The starting design was a 65-residue minibinder that sat with its first strand paired to a strand of the target, the 16S rRNA methyltransferase RsmD from the Terrabacteria group. Every structure and outcome here was computed, and none was measured in a lab.

Target sequence: MRVIAGEAKGKPLVPAKDGGTRSATDRIRETLFAILDPRLEGARVLDLFAGAGTLGIEALSRGASDAVFVERGARALAALAHNLERTGLGPRATLSRADVLSFLAKASGPFDLVLCDPPFADTAVLTATLAHPGLRGVLASDALVVVRIHKKHRPALPAGARVVREREVGEETLMFLEYDAA

Starting design: EKDIELEIKFDENGKIKEAKKFDGDKAKEKTISANDAEILSSALSKDPELFEAAFEEIINEEDEQ

A model of the two together, with the target as the first chain:
């Protein structure tokens, strides 16, 4: 797996070994970042459920100003830290070893882009994350929240969140959400 | 007994600039030692398995007075 475009294009990325997280395929990352590209320059990014960080790293490579990566697992965090070092993107990154809901309870923003890529079939955690007041509280006024799901496991959305775009890629769906103003 | 949270930031050279350790939901933070930060930075430049091992040891350290 490699960074697809931008400053770190072609740099190899290691996956999380034995991790509970799954990295998005090249096809999903290409599709996602083609859609996101107009928003990335100067954006502040929050990568929830970061895994090895492949989504947030791609955003940084393509011009995001900085990214916060949230990951609880030590193996995934080690892969993430290694990937940041190898891509040279560490100076624009903050790694947070934390549970996502605990992080959101204490988080401060604003973020322009939130990437929400939870472990496969973990719909309850995803639903709780999308409904957490800390998530809404860290969003910039034009923020976009991106969710990667299996196409058959759509989460319930909280009041004030709406889908502004969807894209199916194989068995998965990329959902793009906007939240009403706080 | 509580989950230990950690926040890591990097300097302009890609070395670990700052690492802070949080004990569960408490607001109290503890900056990890400069020696521990150097161990993490050194392991980071070598391979992810060394980083993981050092990271696990630092997370699981008991706070001593």
């Amino acid at each position: 797996m490699r960074v697809i475009a931008g400053e770190a294009k072609g740099k190899p990325l290691v996956p999380a070994k034995d991790g509970g997280t799954r990295s998005a395929t090249d096809r999903i990352r290409e599709t996602l970042f083609a859609i996101l590209d107009p928003r990335l320059e100067g954006a502040r990014v929050l990568d929830l459920f970061a895994g090895a960080g492949t989504l947030g790293i791609e955003a940084l490579s393509r011009g995001a100003s900085d990214a916060v990566f949230v990951e609880r697992g030590a193996r995934a965090l080690a892969a993430l830290a290694h990937n940041l070092e190898r891509t040279g993107l560490g100076p624009r990154a903050t790694l947070s070893r934390a549970d996502v809901l605990s992080f959101l309870a204490k988080a401060s923003g604003p973020f322009d882009l939130v990437l929400c890529d939870p472990p496969f079939a973990d719909t309850a955690v995803l639903t709780a994350t999308l409904a957490h007041p800390g998530l809404r509280g860290v969003l910039a006024s034009d923020a976009l929240v991106v969710v990667r799901i299996h196409k058959k496991h759509r989460p319930a959305l909280p009041a004030g969140a709406r889908v502004v775009r969807e894209r199916e890629v194989g068995e998965e769906t990329l959902m793009f959400l906007e939240y009403d103003a706080a | 007994e509580k989950d230990i949270e950690l926040e890591i930031k990097f300097d302009e050279n890609g070395k670990i600039k700052e690492a802070k350790k949080f004990d569960g939901d408490k607001a109290k933070e503890k900056t990890i030692s400069a020696n521990d930060a150097e161990i993490l930075s050194s392991a980071l430049s070598k391979d992810p398995e060394l980083f993981e091992a050092a990271f696990e040891e630092i997370i699981n350290e008991e706070d001593e007075q």

The binder's Leu6 and Ile8 made backbone hydrogen bonds with target Arg97 and Leu95, and its Phe10 rested on target Gly90 and Leu95. Its helices laid Leu44, Phe51 and Phe55 against the target helix spanning Ala74 to Glu85. Binder Asp3, Glu5 and Glu52 formed salt bridges with target Arg72, Lys106 and Arg75, respectively. Each round mutated the best design so far, called the working design.

In round 1, the binder bearing Glu64Asp was predicted to stick about as well as the starting design, which stayed in place. Neither acid made steady contact with the target from this loop.

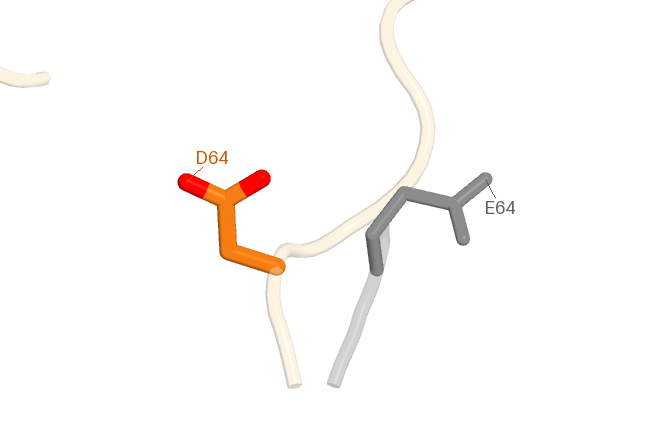
Glu64Asp, with the old side chain gray and the new one orange; target residues, blue in close-ups, are too distant to appear here. Throughout, dashed lines are the polar contacts of just the one model drawn; the text counts only contacts that most of the models share.

Round 2 tried Glu7Tyr + Glu56Ile + Ile59Lys, and predicted affinity sank below the working design's. Tyr7 traded target Thr94 for Ser96 and Phe103, while binder positions 56 and 59 let go of target Ala74 and Arg97. Binder Phe51 and Phe55 also lost some packing, so a loosened second helix may have outweighed the gains.

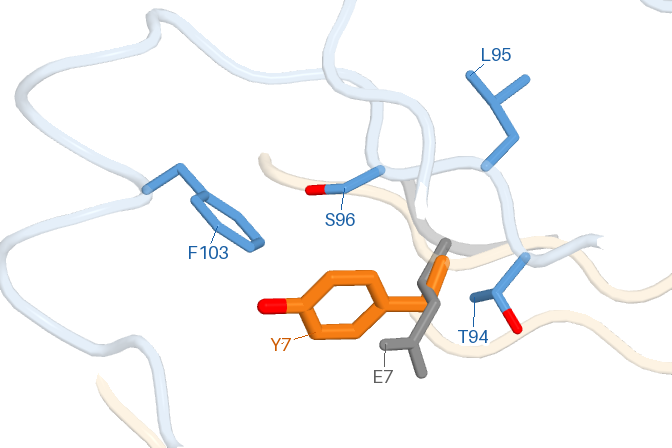
Glu7Tyr with target Thr94, Leu95, Ser96 and Phe103.

In round 3, the model said Ile8Trp + Glu49Gln + Phe51Tyr weakened the interface. Trp8 kept the strand pairing and added packing against target Leu77 and Leu95, while Tyr51 left target Ala78 and Ala81 for Leu77. Binder position 49 stayed out of contact. The bulkier rings may have crowded each other.

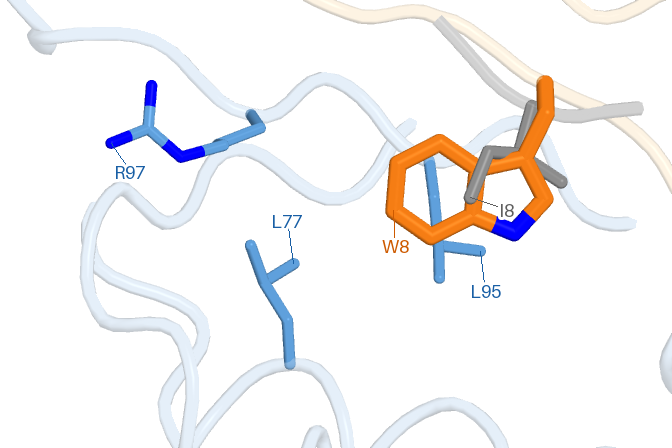
Ile8Trp with target Leu77, Leu95 and Arg97.

Round 4's binder, bearing Phe10Gln + Pro48Asn + Glu52Asp, was expected to hold about as well as the working design and was not kept. The pose shifted: Gln10 hydrogen-bonded to the backbone of target Ala81, Asn48 moved from target His82 to Ala74, and the acid at 52 switched from target Arg75 to Arg97. New polar contacts perhaps offset lost packing.

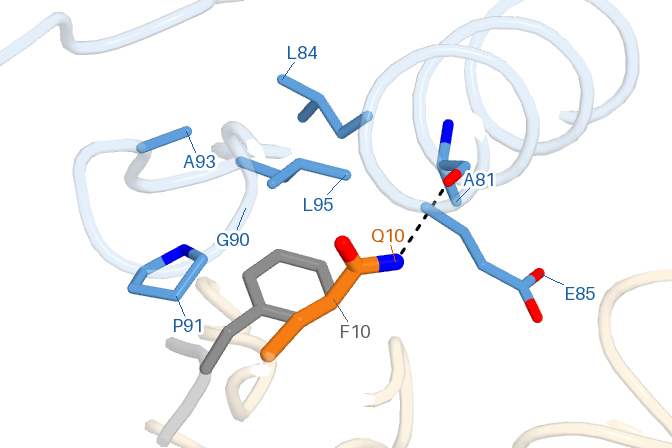
Phe10Gln with target residues including Ala81, Gly90 and Leu95.

In round 5, the Phe22Tyr variant's computed affinity stayed level, so the working design stood. Neither ring, on the binder's second strand, steadily touched the target.

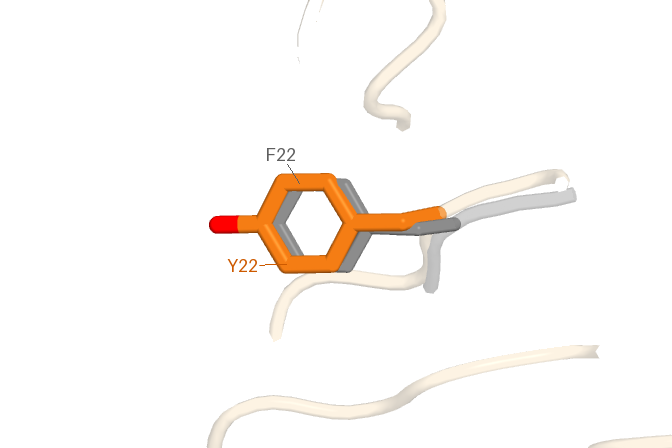
Phe22Tyr, with no target residue near enough to draw.

Round 6 brought Leu6Val, which strengthened the modelled interface and entered the working design. Both residues made the same backbone hydrogen bond with target Arg97, so the contacts did not explain the gain. Valine generally suits strands, and its smaller size may have fitted the surrounding side chains better.

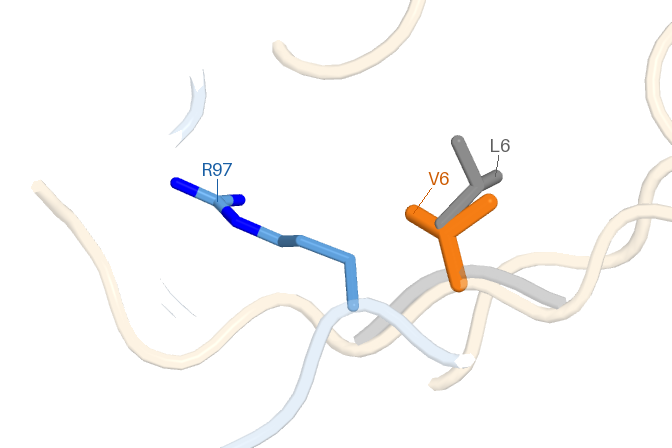
Leu6Val beside target Arg97.

In round 7, the binder bearing Glu5Lys + Val6Ile + Ile59Met was predicted to stick far worse. Lys5 replaced a salt bridge to target Lys106 with a close pairing of positive charges, a plausible culprit, though it was not tested alone. Ile6 added packing against target Arg97, but binder Ile4 lost its hydrogen bond to that residue, and Met59 made no steady contact.

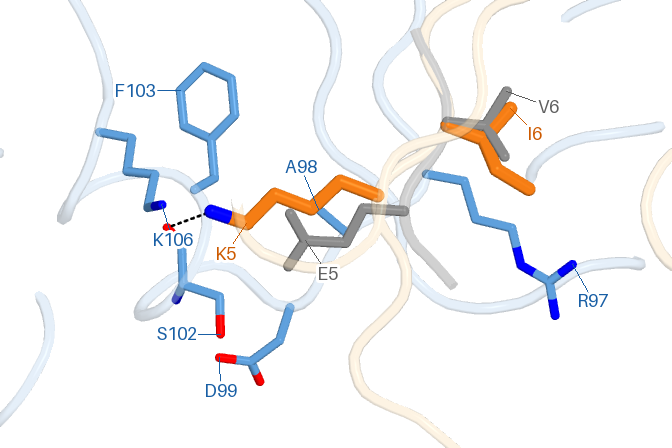
Glu5Lys and Val6Ile with target residues including Arg97, Ser102 and Lys106.

Round 8 tested Phe10Asp, and expected affinity fell far below the working design's. The phenyl ring had nestled against target Leu84, Gly90 and Leu95, whereas aspartate found no lasting partner and the binder adopted a different pose. Burying a charge in that greasy patch was probably too costly.

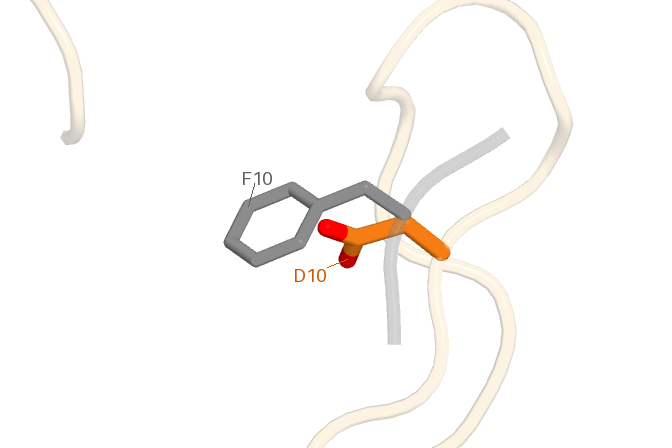
Phe10Asp, with the old binder laid onto the new pose and no target residue close enough to show.

In round 9, the model said Lys9Ile + Asn35Lys + Glu56Arg strengthened the interface, and all three were carried forward. Binder position 9 still leaned on target Thr94, position 56 still met target Ala74, and position 35 remained out of contact. Strand-friendly isoleucine may have steadied the pairing, but no single mutation could be credited.

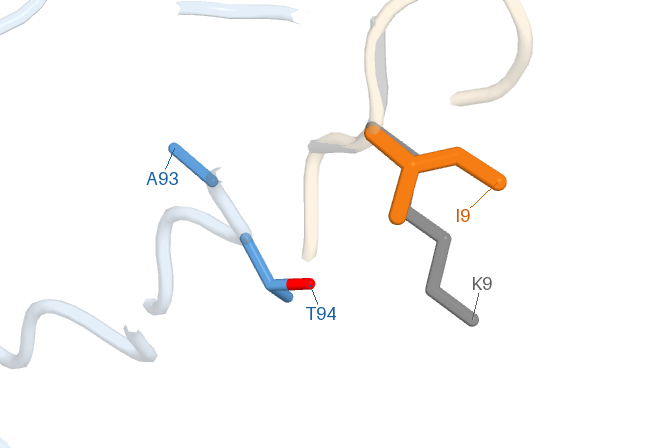
Lys9Ile with target Ala93 and Thr94.

Round 10's binder, bearing the reversion Val6Leu, was predicted to hold far worse than the new working design. The backbone bond to target Arg97 persisted. As in round 6, the smaller residue was favored in these surroundings without any visible change in contacts.

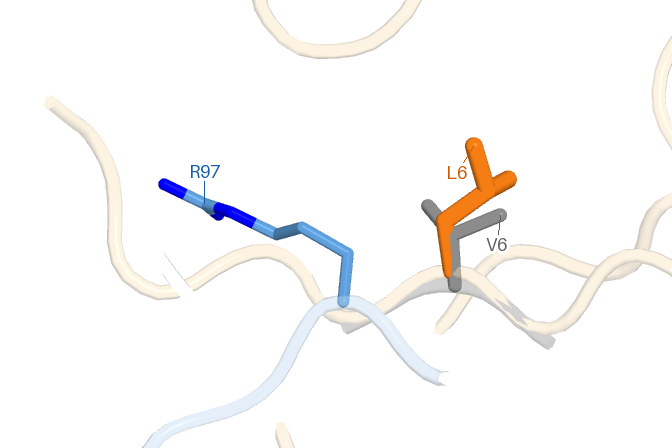
Val6Leu beside target Arg97.

Round 11 combined Val6Leu + Ile9Lys + Phe22Tyr, and computed affinity again dropped steeply. Binder positions 6 and 9 kept their partners, while Tyr22 lost a contact with target Lys106 that Phe22 had by then acquired. Judging from round 10, Leu6 alone could have accounted for the fall.

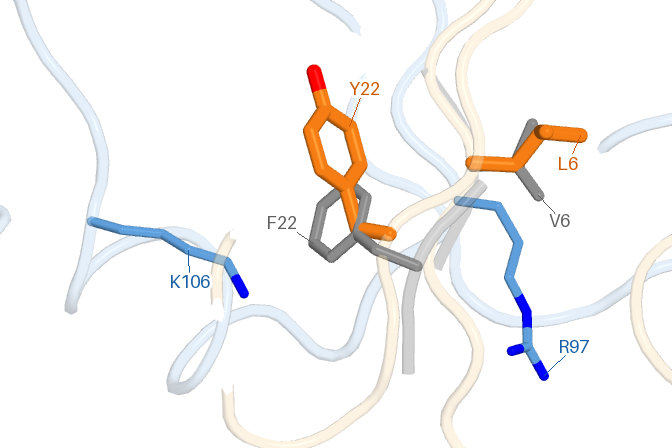
Val6Leu and Phe22Tyr with target Arg97 and Lys106.

In round 12, Ala27Gly + Phe51Ile + Phe55Leu left the modelled interface about as strong as before and was not adopted. On the second helix, Ile51 kept target Ala78 and exchanged Ala81 for His82. Leu55 kept target Leu77 and exchanged Ala74 and Arg97 for Ala78. Binder position 27 made no steady contact either way. Aromatic rings seemed dispensable against this target helix.

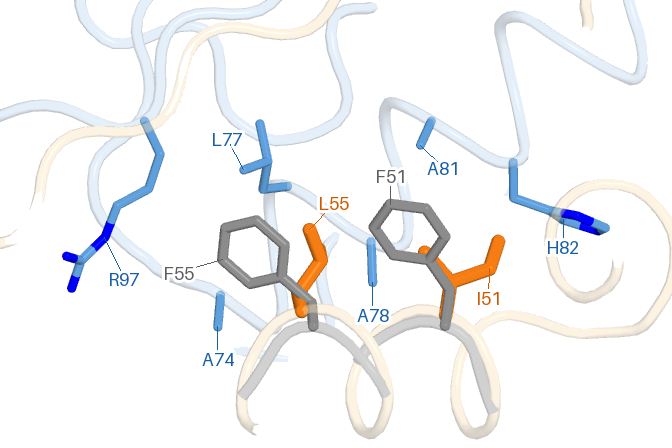
Phe51Ile and Phe55Leu with target residues including Leu77, Ala78 and His82.

In round 13, the binder bearing Ile4Val + Val6Arg + Glu12Phe was expected to stick far worse. The model could not place it reliably, so its contacts were unknown. Binder Ile4 and Val6 had both hydrogen-bonded to target Arg97, and putting another arginine beside that residue may have disrupted the strand pairing.

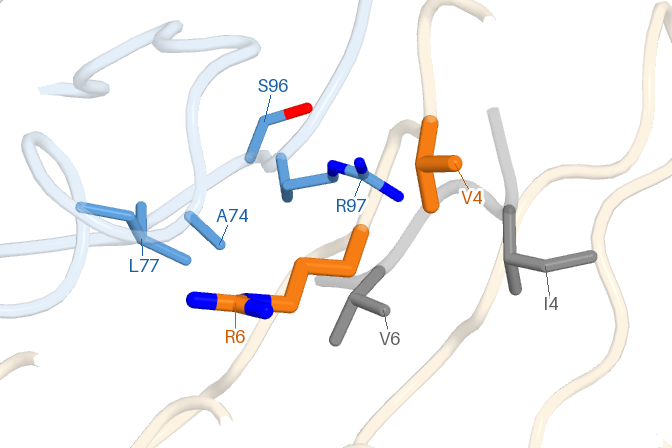
Val6Arg and Ile4Val laid onto the earlier pose, with target Ala74, Leu77, Ser96 and Arg97.

Round 14 tried Val6Leu + Phe51Ile + Phe55Leu, and predicted affinity rose, making this the working design. Ile51 and Leu55 sat as in round 12, while Leu6 kept its backbone bond and, along with binder Ile59, packed against target Arg97. Leucine at 6 had been costly with both phenylalanines present, and replacing them had been neutral alongside Ala27Gly. The smaller helix residues may have made room for the longer strand residue.

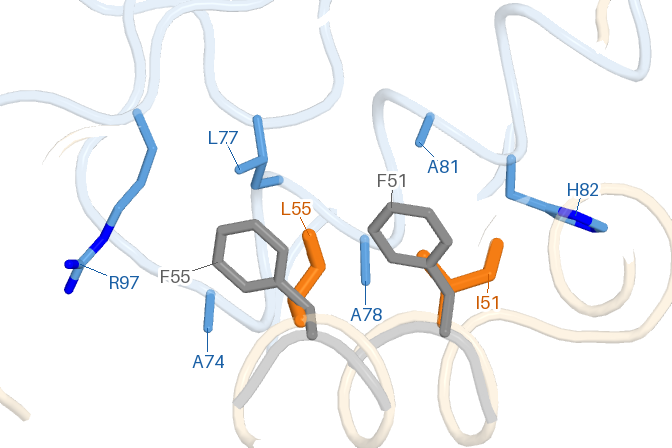
Phe51Ile and Phe55Leu with target Ala74, Leu77, Ala78, Ala81, His82 and Arg97.

In round 15, the model said Asp3Glu + Ile4Tyr + Glu52Arg greatly weakened the interface, and it found no trustworthy pose. Glu52 had paired with target Arg75, making the charge reversal a suspect. The loop mutations near target Arg72 and Arg97 could also have contributed.

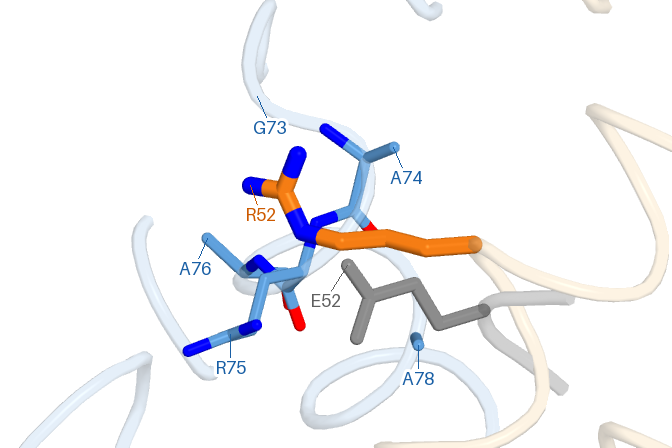
Glu52Arg laid onto the earlier pose, with target residues including Ala74, Arg75 and Ala78.

Round 16's binder, bearing Glu52Arg alone, was predicted to stick far worse than the working design. Arg52 still lay against target Ala74 and Arg75, but like charges now met where the salt bridge had been, and binder Arg56 lost touch with target Ala74. With the packing at 52 preserved, charge was the likeliest cause.

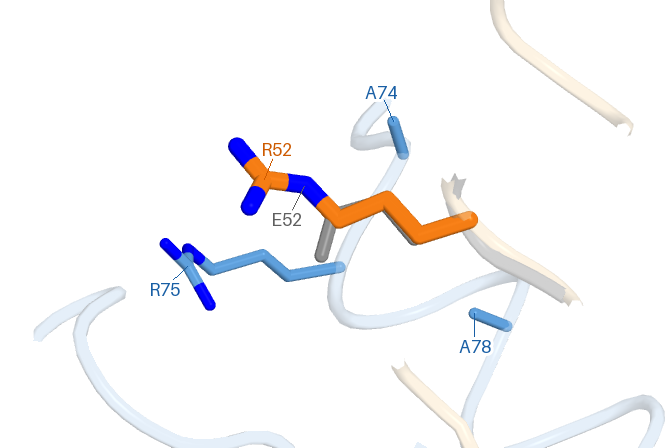
Glu52Arg with target Ala74, Arg75 and Ala78.

Round 17 introduced Glu7Arg + Phe10Leu + Leu44Lys, and expected affinity sank sharply, with no dependable pose to inspect. Glu7 had only grazed the target, but Phe10 had covered the hydrophobic patch and Leu44 had rested on target Ala81 and Glu85. Shrinking one anchor while charging another may have been too much.

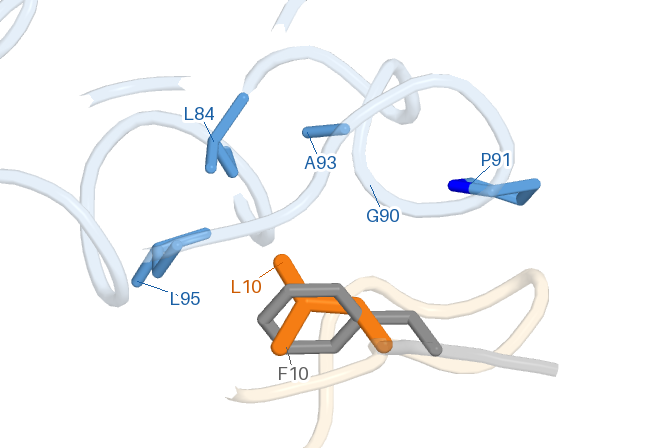
Phe10Leu with target Leu84, Gly90, Pro91, Ala93 and Leu95.

The best design overall came from round 14 and was predicted to bind far better than the start, with a confidently modelled interface. It carried Lys9Ile + Asn35Lys + Phe51Ile + Phe55Leu + Glu56Arg, with position 6 back at its original leucine.

Final design: EKDIELEIIFDENGKIKEAKKFDGDKAKEKTISAKDAEILSSALSKDPELIEAALREIINEEDEQ

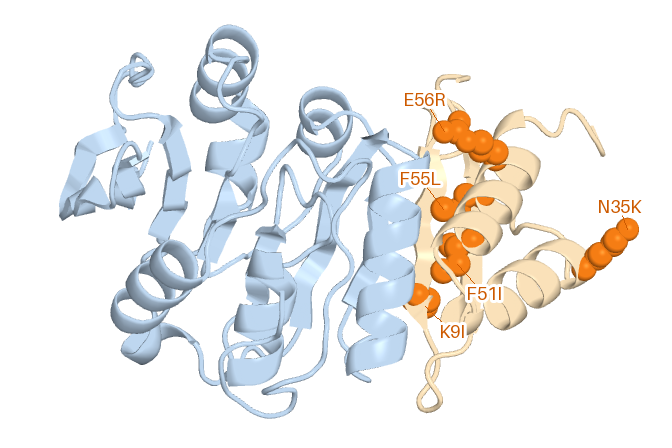
The final complex, with the target pale blue, the binder pale orange and side chains that differ from the start as orange spheres.

The predictions favored a binder strand whose backbone at positions 6 and 8 paired with target Arg97 and Leu95, followed by isoleucine at 9 and phenylalanine at 10. Glutamine at 10 passed only as part of a combination that shifted the pose. Against the target helix, they favored hydrophobic side chains at binder positions 44, 51 and 55. Size at position 6 depended on context: valine did better with Phe51 and Phe55, while leucine worked with Ile51 and Leu55. Acids suited binder positions 5 and 52, facing target Lys106 and Arg75. The clearest things to avoid were aspartate at 10 and arginine at 52, each damaging alone. Positive charges at 5, 6 and 44 also looked unfavorable, though they were seen only alongside other mutations.